Student: An aromatic ring stands out at this site: a phenylalanine on one of the target's helices, with an arginine next door. The target is a nucleotidyltransferase domain protein from Sedimentisphaera salicampi.

Its sequence is: MSKLTKQQIFERLNEESKNLKKQFSVSSLGLFGSFAHNQAGEDSDIDLLVRLDKPTFRNYMGLKHHFEKEFGRKVDLVMEGTVKPRLRCKIDSEVEYAEEF

The starting design, a 64-residue minibinder, is: MKKYSKKEVKKILKEIAKKASDSVSKEFEEQLEEYLEDVKESELLAEDIFDHGKKFIRFLELNQ

Predicted complex (target, then binder):
Amino acid sequence: MSKLTKQQIFERLNEESKNLKKQFSVSSLGLFGSFAHNQAGEDSDIDLLVRLDKPTFRNYMGLKHHFEKEFGRKVDLVMEGTVKPRLRCKIDSEVEYAEEF
Amino acid sequence: MKKYSKKEVKKILKEIAKKASDSVSKEFEEQLEEYLEDVKESELLAEDIFDHGKKFIRFLELNQ
């Protein structure tokens, strides 16, 4: 793929859902930011809102590294419940969740 | 983009964690050791590891 889109991100997330659940304990995975708006450029970070059933630092960072290798760009993982209220409202207005989680 | 050794990452994140409660600091240091055992140093990028380290410490604080 020469251009990464919102649809391609969700296709990959949903395709890998069983592995992501087993390897990293992902129980919720949402996309927000420029990709959710279809306004991402070639250098845009991928912004993901995540919940892990086993929230270890190894799983958290391992998941970040996994996606960065897969998509070839920086990934910003935000854990659910850690966002200050003002920013959480902005994220809630735009977040889209992968269906297979 | 600045890369850090495992020793440098451990030192800096431990200093950041010391500003949290003793229980969070101890929990995070144990988890940091587990993470660093497996990670490749080529994956230790300064702004990413410190930003995400702070996010994880906040997660621990909110779930104590």
């Amino acid at each position: 793929m020469s251009k990464l889109t919102k649809q391609q991100i969700f296709e990959r997330l949903n395709e890998e859902s069983k592995n992501l659940k087993k390897q990293f304990s992902v129980s919720s995975l949402g996309l927000f930011g420029s990709f959710a708006h279809n306004q991402a450029g070639e250098d845009s970070d991928i912004d993901l809102l995540v919940r892990l059933d086993k929230p270890t630092f190894r799983n958290y960072m391992g998941l970040k590294h996994h996606f960065e290798k897969e998509f070839g760009r920086k990934v910003d993982l935000v854990m659910e419940g850690t966002v200050k209220p003002r920013l959480r409202c902005k994220i809630d207005s735009e977040v889209e969740y992968a269906e297979e989680f | 983009m600045k890369k850090y050794s495992k020793k440098e990452v451990k030192k800096i994140l431990k200093e950041i964690a010391k500003k949290a409660s003793d229980s969070v600091s101890k929990e995070f240091e144990e988890q940091l050791e587990e993470y660093l055992e497996d990670v490749k140093e080529s994956e230790l990028l300064a702004e990413d590891i410190f930003d995400h380290g702070k996010k994880f410490i906040r997660f621990l604080e909110l779930n104590q």

How do they meet?

Tutor: That phenylalanine is the target's F57. The binder's second helix lies against it and R58, while its third helix covers the target's Y60, M61 and K64 and reaches M79 and T82. Every structure and outcome here is a computed prediction, untested by experiment.

Student: What happens if the binder takes E34K and F59D?

Tutor: That design is expected to be a much weaker binder. E34 touches the target's R58 and makes a backbone hydrogen bond with it, whereas lysine finds no lasting partner. Aspartate at 59 still meets the target's M79 and T82 but loses P55. Like charges near R58 and an acid on a largely nonpolar patch could both hurt.

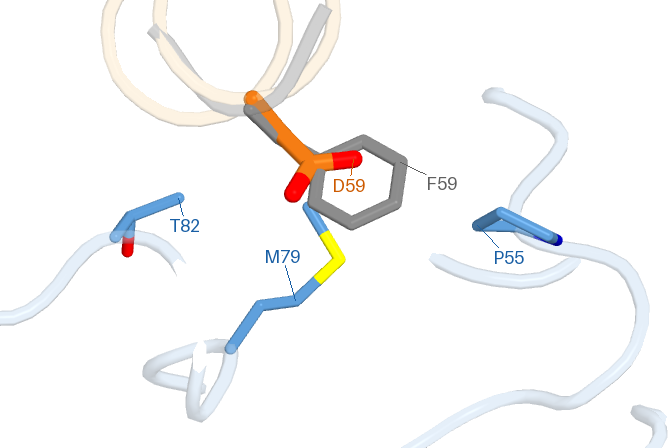
F59D beside the target's P55, M79 and T82, with the old side chain gray, the new one orange and target residues blue. In every panel, a dashed line is a polar contact in that particular model; only those that persist from model to model count as bonds in the text.

Student: What about Y35E with E43A?

Tutor: Again, expect a much weaker binder. Glutamate at 35 stays against the target's F57, R58 and M61, trading the tyrosine's hydrogen bond to H65 for a salt bridge with R58. Alanine at 43 gives up H65 and a salt bridge with K69. The new charge pair apparently cannot make up for the missing ring and other losses.

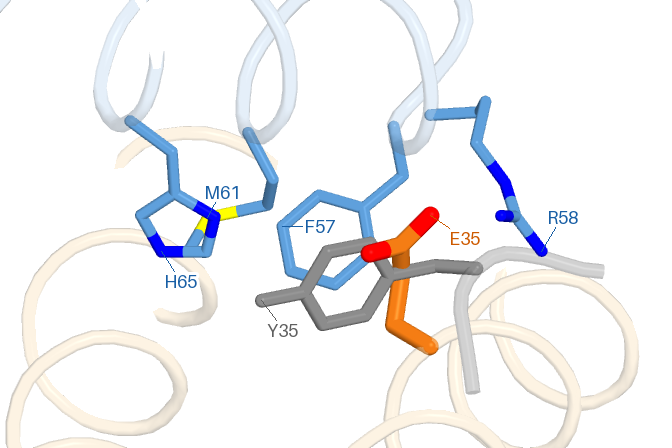
Y35E with the target's F57, R58, M61 and H65.

Student: And E43K with F56V?

Tutor: The prediction is a far weaker binder. The binder's F56 spans the target's P55, T56, F57, Y60 and M79, while the smaller valine reaches only F57 and Y60. Lysine at 43 also loses H65 and K69, so the blame may be shared.

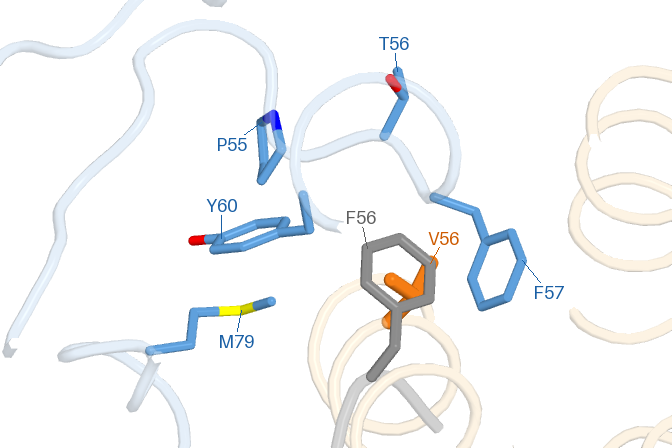
F56V among the target's P55, T56, F57, Y60 and M79.

Student: Suppose we combine E34L, E43I and F56H.

Tutor: This design is expected to be a much weaker binder. Its position on the target is too uncertain to read contacts from. It removes the acids facing the target's R58 and K69 and puts a more polar ring into a mostly nonpolar pocket, any of which might matter.

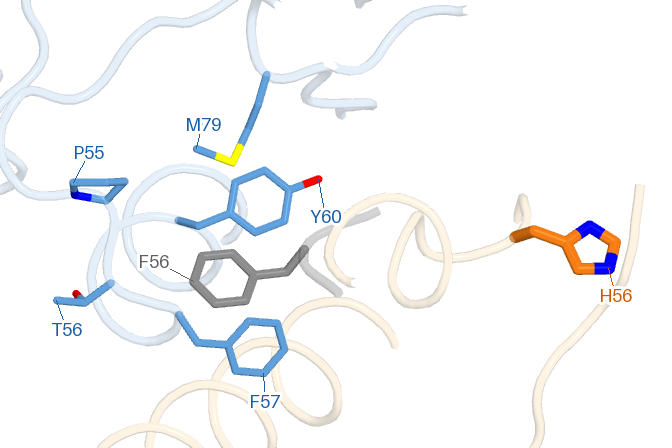
F56H laid onto the earlier design's pose, near the target's P55, T56, F57, Y60 and M79.

Student: How do F50L and H52E fare?

Tutor: They are expected to make a stronger binder, which becomes the working design. Like the histidine, E52 lies against the target's Y60, M61 and K64, but it hydrogen bonds to Y60 instead of the L77 backbone. An acid may also suit the nearby lysine. Some contacts elsewhere lapse, including the binder's F28 with F57. Position 50 stays clear of the target, so H52E is the likelier cause, though it is not isolated.

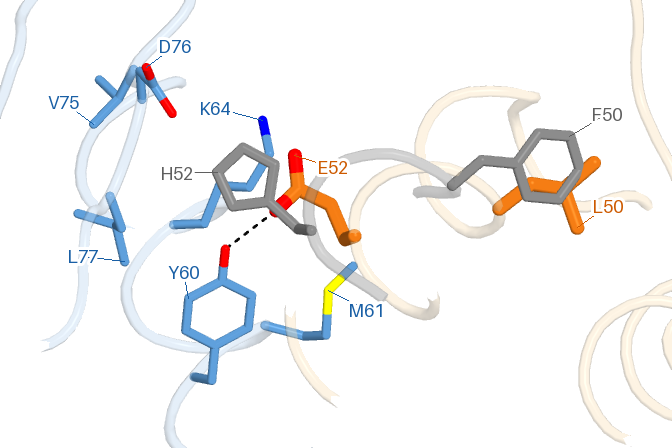
H52E and F50L, with the target's Y60, M61, K64, D76 and L77.

Student: From there, what do I49Y, F56M and F59Y do?

Tutor: A much weaker binder is expected. Y49 settles against the target's M61 and H65, where isoleucine only grazed F57 and M61, and Y59 keeps the phenylalanine's partners. Methionine at 56, however, loses P55 and T56, and the binder's E37 loses a salt bridge with R58. A flexible chain may fill the pocket less well than a flat ring.

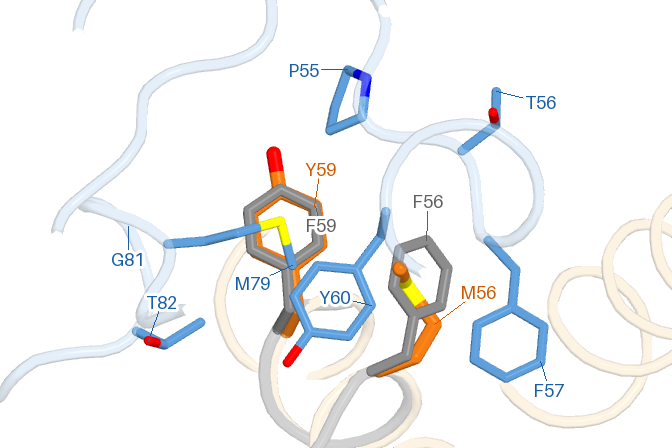
F56M and F59Y near the target's P55, T56, F57, Y60, M79 and T82.

Student: What about K2L and V9I?

Tutor: Predicted binding is about the same, and neither swap is kept. Both positions are off the interface. Elsewhere, the binder's F28 meets F57 again and its D48 hydrogen bonds to H65, without evident benefit.

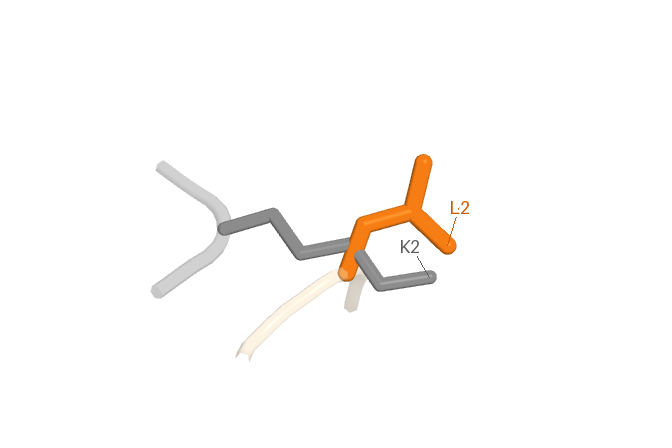
K2L, with no target residue close enough to draw.

Student: And E34W, Y35Q and E52V together?

Tutor: That combination should be a far weaker binder. No reliable placement emerges, so we can only infer from what is removed: the salt bridge from 34 to the target's R58, the ring at 35 covering F57 and M61, and the hydrogen bond from 52 to Y60.

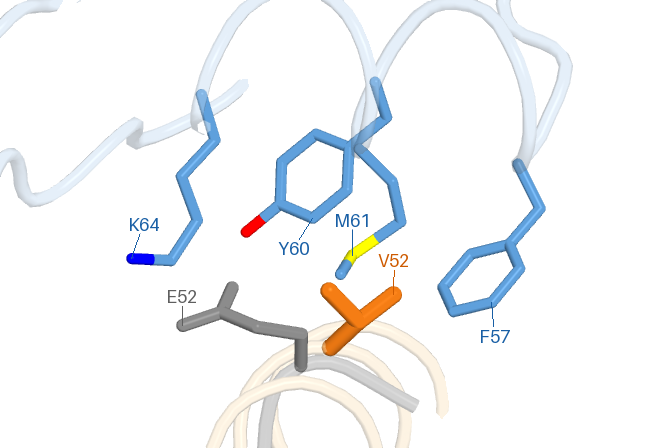
E52V laid onto the earlier design's pose, beside the target's F57, Y60, M61 and K64.

Student: What comes of D48E, F56R and F59I?

Tutor: The design is expected to be a much weaker binder. E48 adds contacts with the target's M61 and H65. But arginine at 56 keeps just F57 and a hydrogen bond to the P55 backbone, and isoleucine at 59 keeps only T82. The binder's K55 also loses its salt bridge with D76. Losing both aromatic rings probably outweighs anything gained at 48.

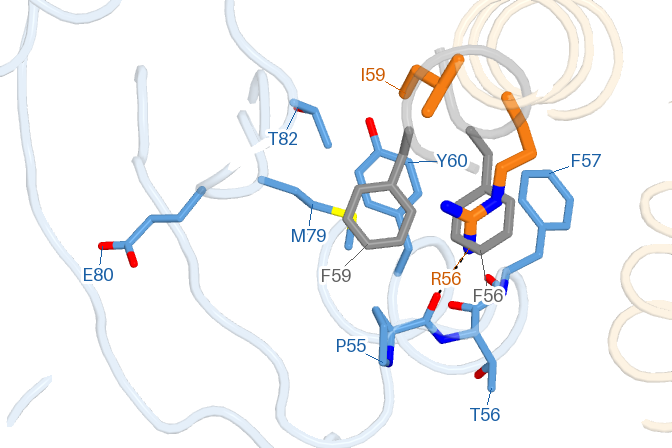
F56R and F59I with the target's P55, T56, F57, Y60, M79 and T82.

Student: And E34D, L45D and D48E?

Tutor: Here we expect a stronger binder, and all three swaps enter the working design. E48 preserves the salt bridge with the target's K64, and its extra carbon lets it lie against M61 and H65 and hydrogen bond to H65, though it remains near the like-charged E68. D34 keeps the salt bridge and backbone hydrogen bond with R58, while position 45 has no steady partner. The binder's F28 and E52 also gain contact with F57. The longer reach at 48 is a plausible explanation, but the swaps come together.

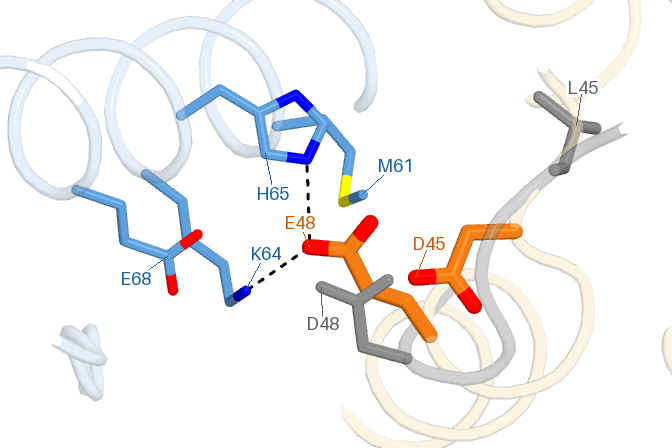
D48E and L45D, with the target's M61, K64, H65 and E68.

Student: How about F28A with F56W?

Tutor: The pair is predicted to give a weaker binder. Tryptophan touches the same target residues as F56, but alanine at 28 no longer reaches F57. The cost could come from uncovering that ring, from tryptophan's extra bulk, or both.

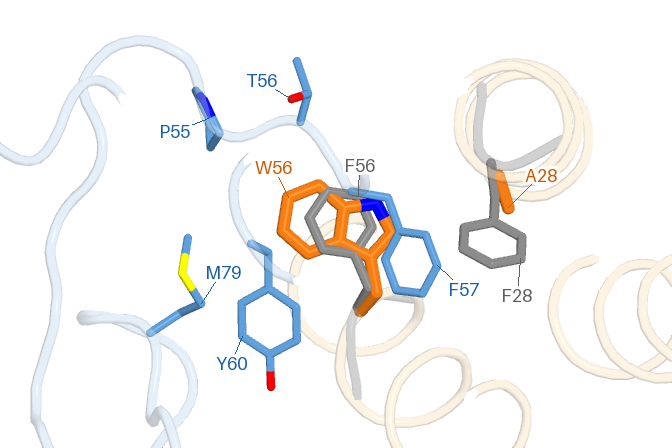
F56W and F28A around the target's P55, T56, F57, Y60 and M79.

Student: What do E29G and E37A do?

Tutor: Expected binding hardly moves, and the working design stands. Position 29 has no lasting contact, and E37 only brushes the target's R58. With the binder's D34 and D38 already pairing with that arginine, another acid seems dispensable.

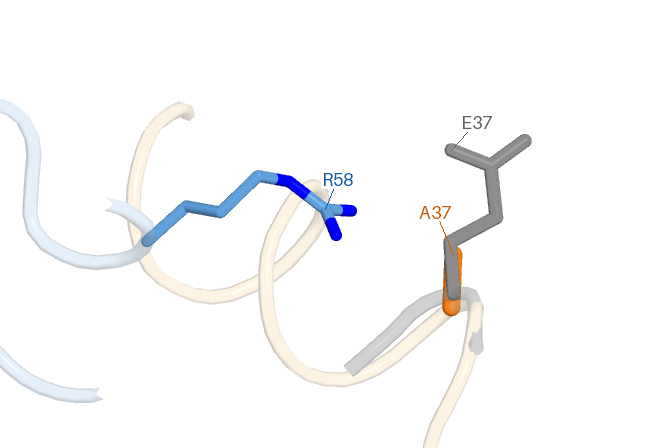
E37A near the target's R58.

Student: And E48D with E52H?

Tutor: Those reversions are expected to make a weaker binder. D48 holds the target's K64 but lets go of M61 and H65. H52 stays against Y60, M61 and K64, losing F57 and the hydrogen bond to Y60, and the binder's F28 slips off F57. This supports the glutamates as a pair, without separating them.

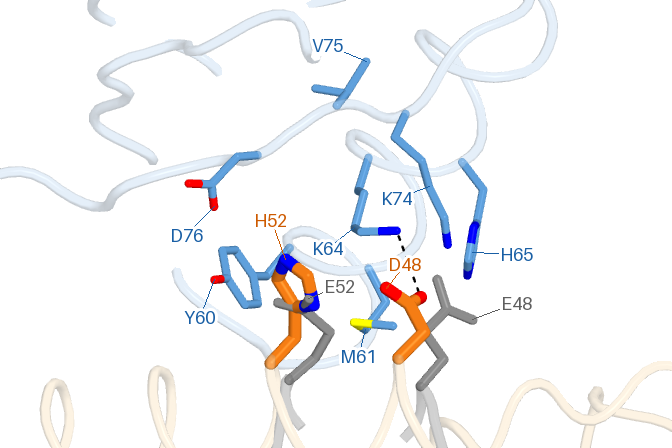
E52H and E48D near the target's Y60, M61, K64, H65 and D76.

Student: What about Y4L and S25G?

Tutor: The design is expected to be neither a stronger nor a weaker binder, and it is not carried forward. Neither position engages the target before or after the swap.

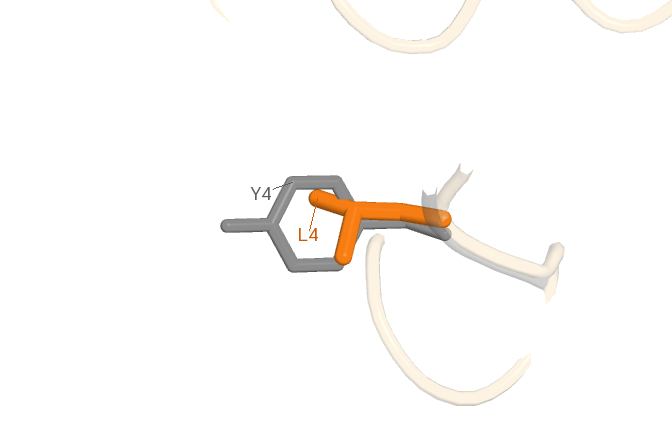
Y4L, with no target residue near enough to show.

Student: Suppose we make D34E, E48D and E52R.

Tutor: A weaker binder is the expectation. R52 still hydrogen bonds to the target's Y60 and adds a salt bridge with D76, but it leaves F57 and brings positive charge beside K64. E34 lacks the aspartate's salt bridge with R58 here. D48 keeps its bonds to K64 and H65 but no longer rests against M61. The new salt bridge seems insufficient to offset these changes.

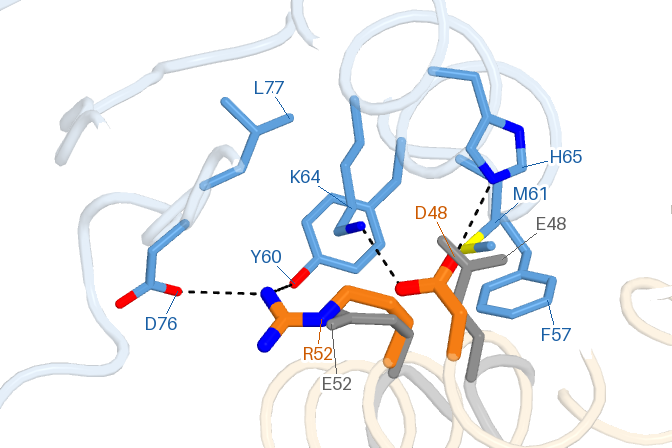
E52R and E48D with the target's F57, Y60, M61, K64, H65 and D76.

Student: How do D38L, E48G and I49L turn out?

Tutor: They are expected to yield a far weaker binder. Leucine at 38 touches the target's R58 but cannot pair with its charge, and the binder's D34 loses its bonds to R58 too. Glycine at 48 abandons M61, K64 and H65 and may loosen the helix. L49 sits more firmly against F57 than isoleucine does, apparently small compensation for leaving both basic residues without these partners.

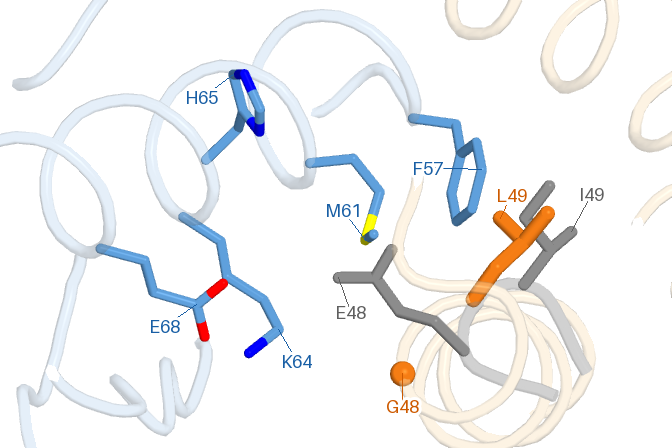
E48G and I49L beside the target's F57, M61, K64, H65 and E68.

Student: And K2L, S5T and L44V?

Tutor: Binding is predicted to be essentially unchanged, so the working design stays. All three lie in binder loops without steady target contacts. The binder's Y35 picks up a contact with R58, to no clear effect.

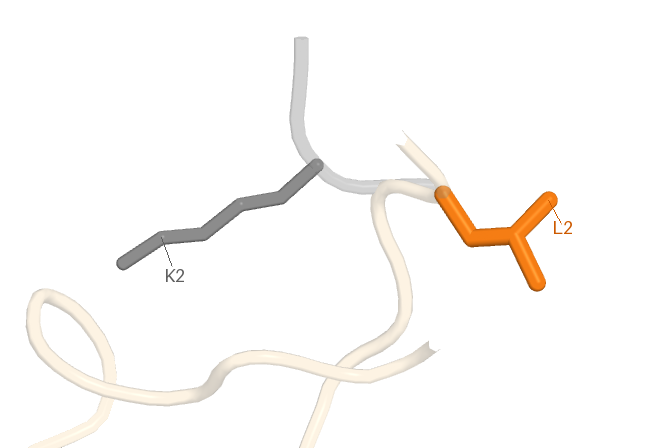
K2L, with the old binder laid onto the new pose and no target residue close enough to draw.

Student: What about E37P with F56D?

Tutor: That design is expected to be a much weaker binder, with no trustworthy placement on the target. Proline may disrupt the binder's second helix, while aspartate puts a small, charged group where a ring lay among the target's P55, F57, Y60 and M79. Either could be responsible.

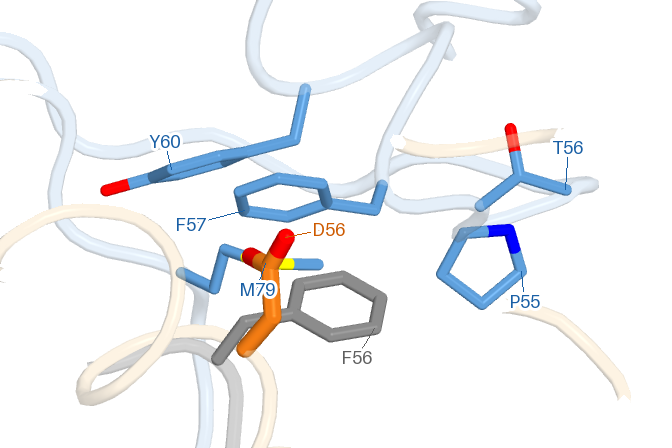
F56D laid onto the earlier design's pose, among the target's P55, T56, F57, Y60 and M79.

Student: Which design comes out best overall?

Tutor: The one carrying E34D, L45D, D48E, F50L and H52E. It is expected to be a stronger binder than the start, and its interface is modelled with confidence.

Its sequence is: MKKYSKKEVKKILKEIAKKASDSVSKEFEEQLEDYLEDVKESELDAEEILDEGKKFIRFLELNQ

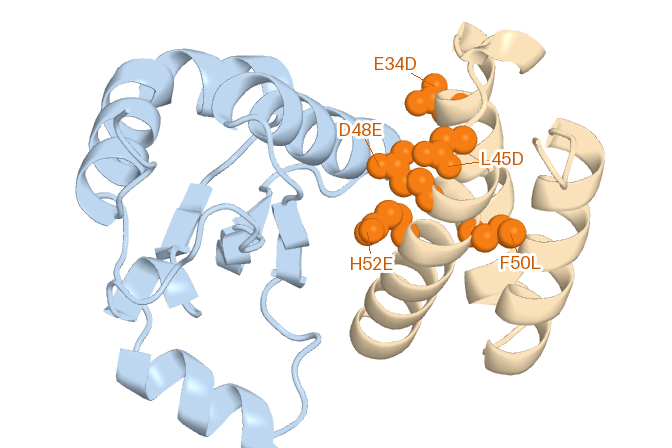
The final complex, with the target pale blue, the binder pale orange and side chains that differ from the start as orange spheres.

Student: So what does this target want from a binder?

Tutor: The predictions favor an aromatic core bordered by acids. On the binder, phenylalanine at 56 fills the pocket formed by the target's P55, T56, F57, Y60 and M79, and F59 extends the cover to T82. The binder's F28, Q31, L32 and Y35 gather around the target's F57.

Around that core, they favor aspartates at 34 and 38 for the target's R58, glutamate at 48 for K64 and H65, and glutamate at 52 to hydrogen bond with Y60. The binder's K55 pairs with the target's D76.

They disfavor small or charged replacements for the core rings, and removing or reversing the charges at 34, 38, 48 and 52. Every design that replaces F56 is predicted to bind more weakly, tryptophan's by the least, though each includes other swaps, so these preferences remain inferences. The swaps tried near the binder's N-terminus make little predicted difference.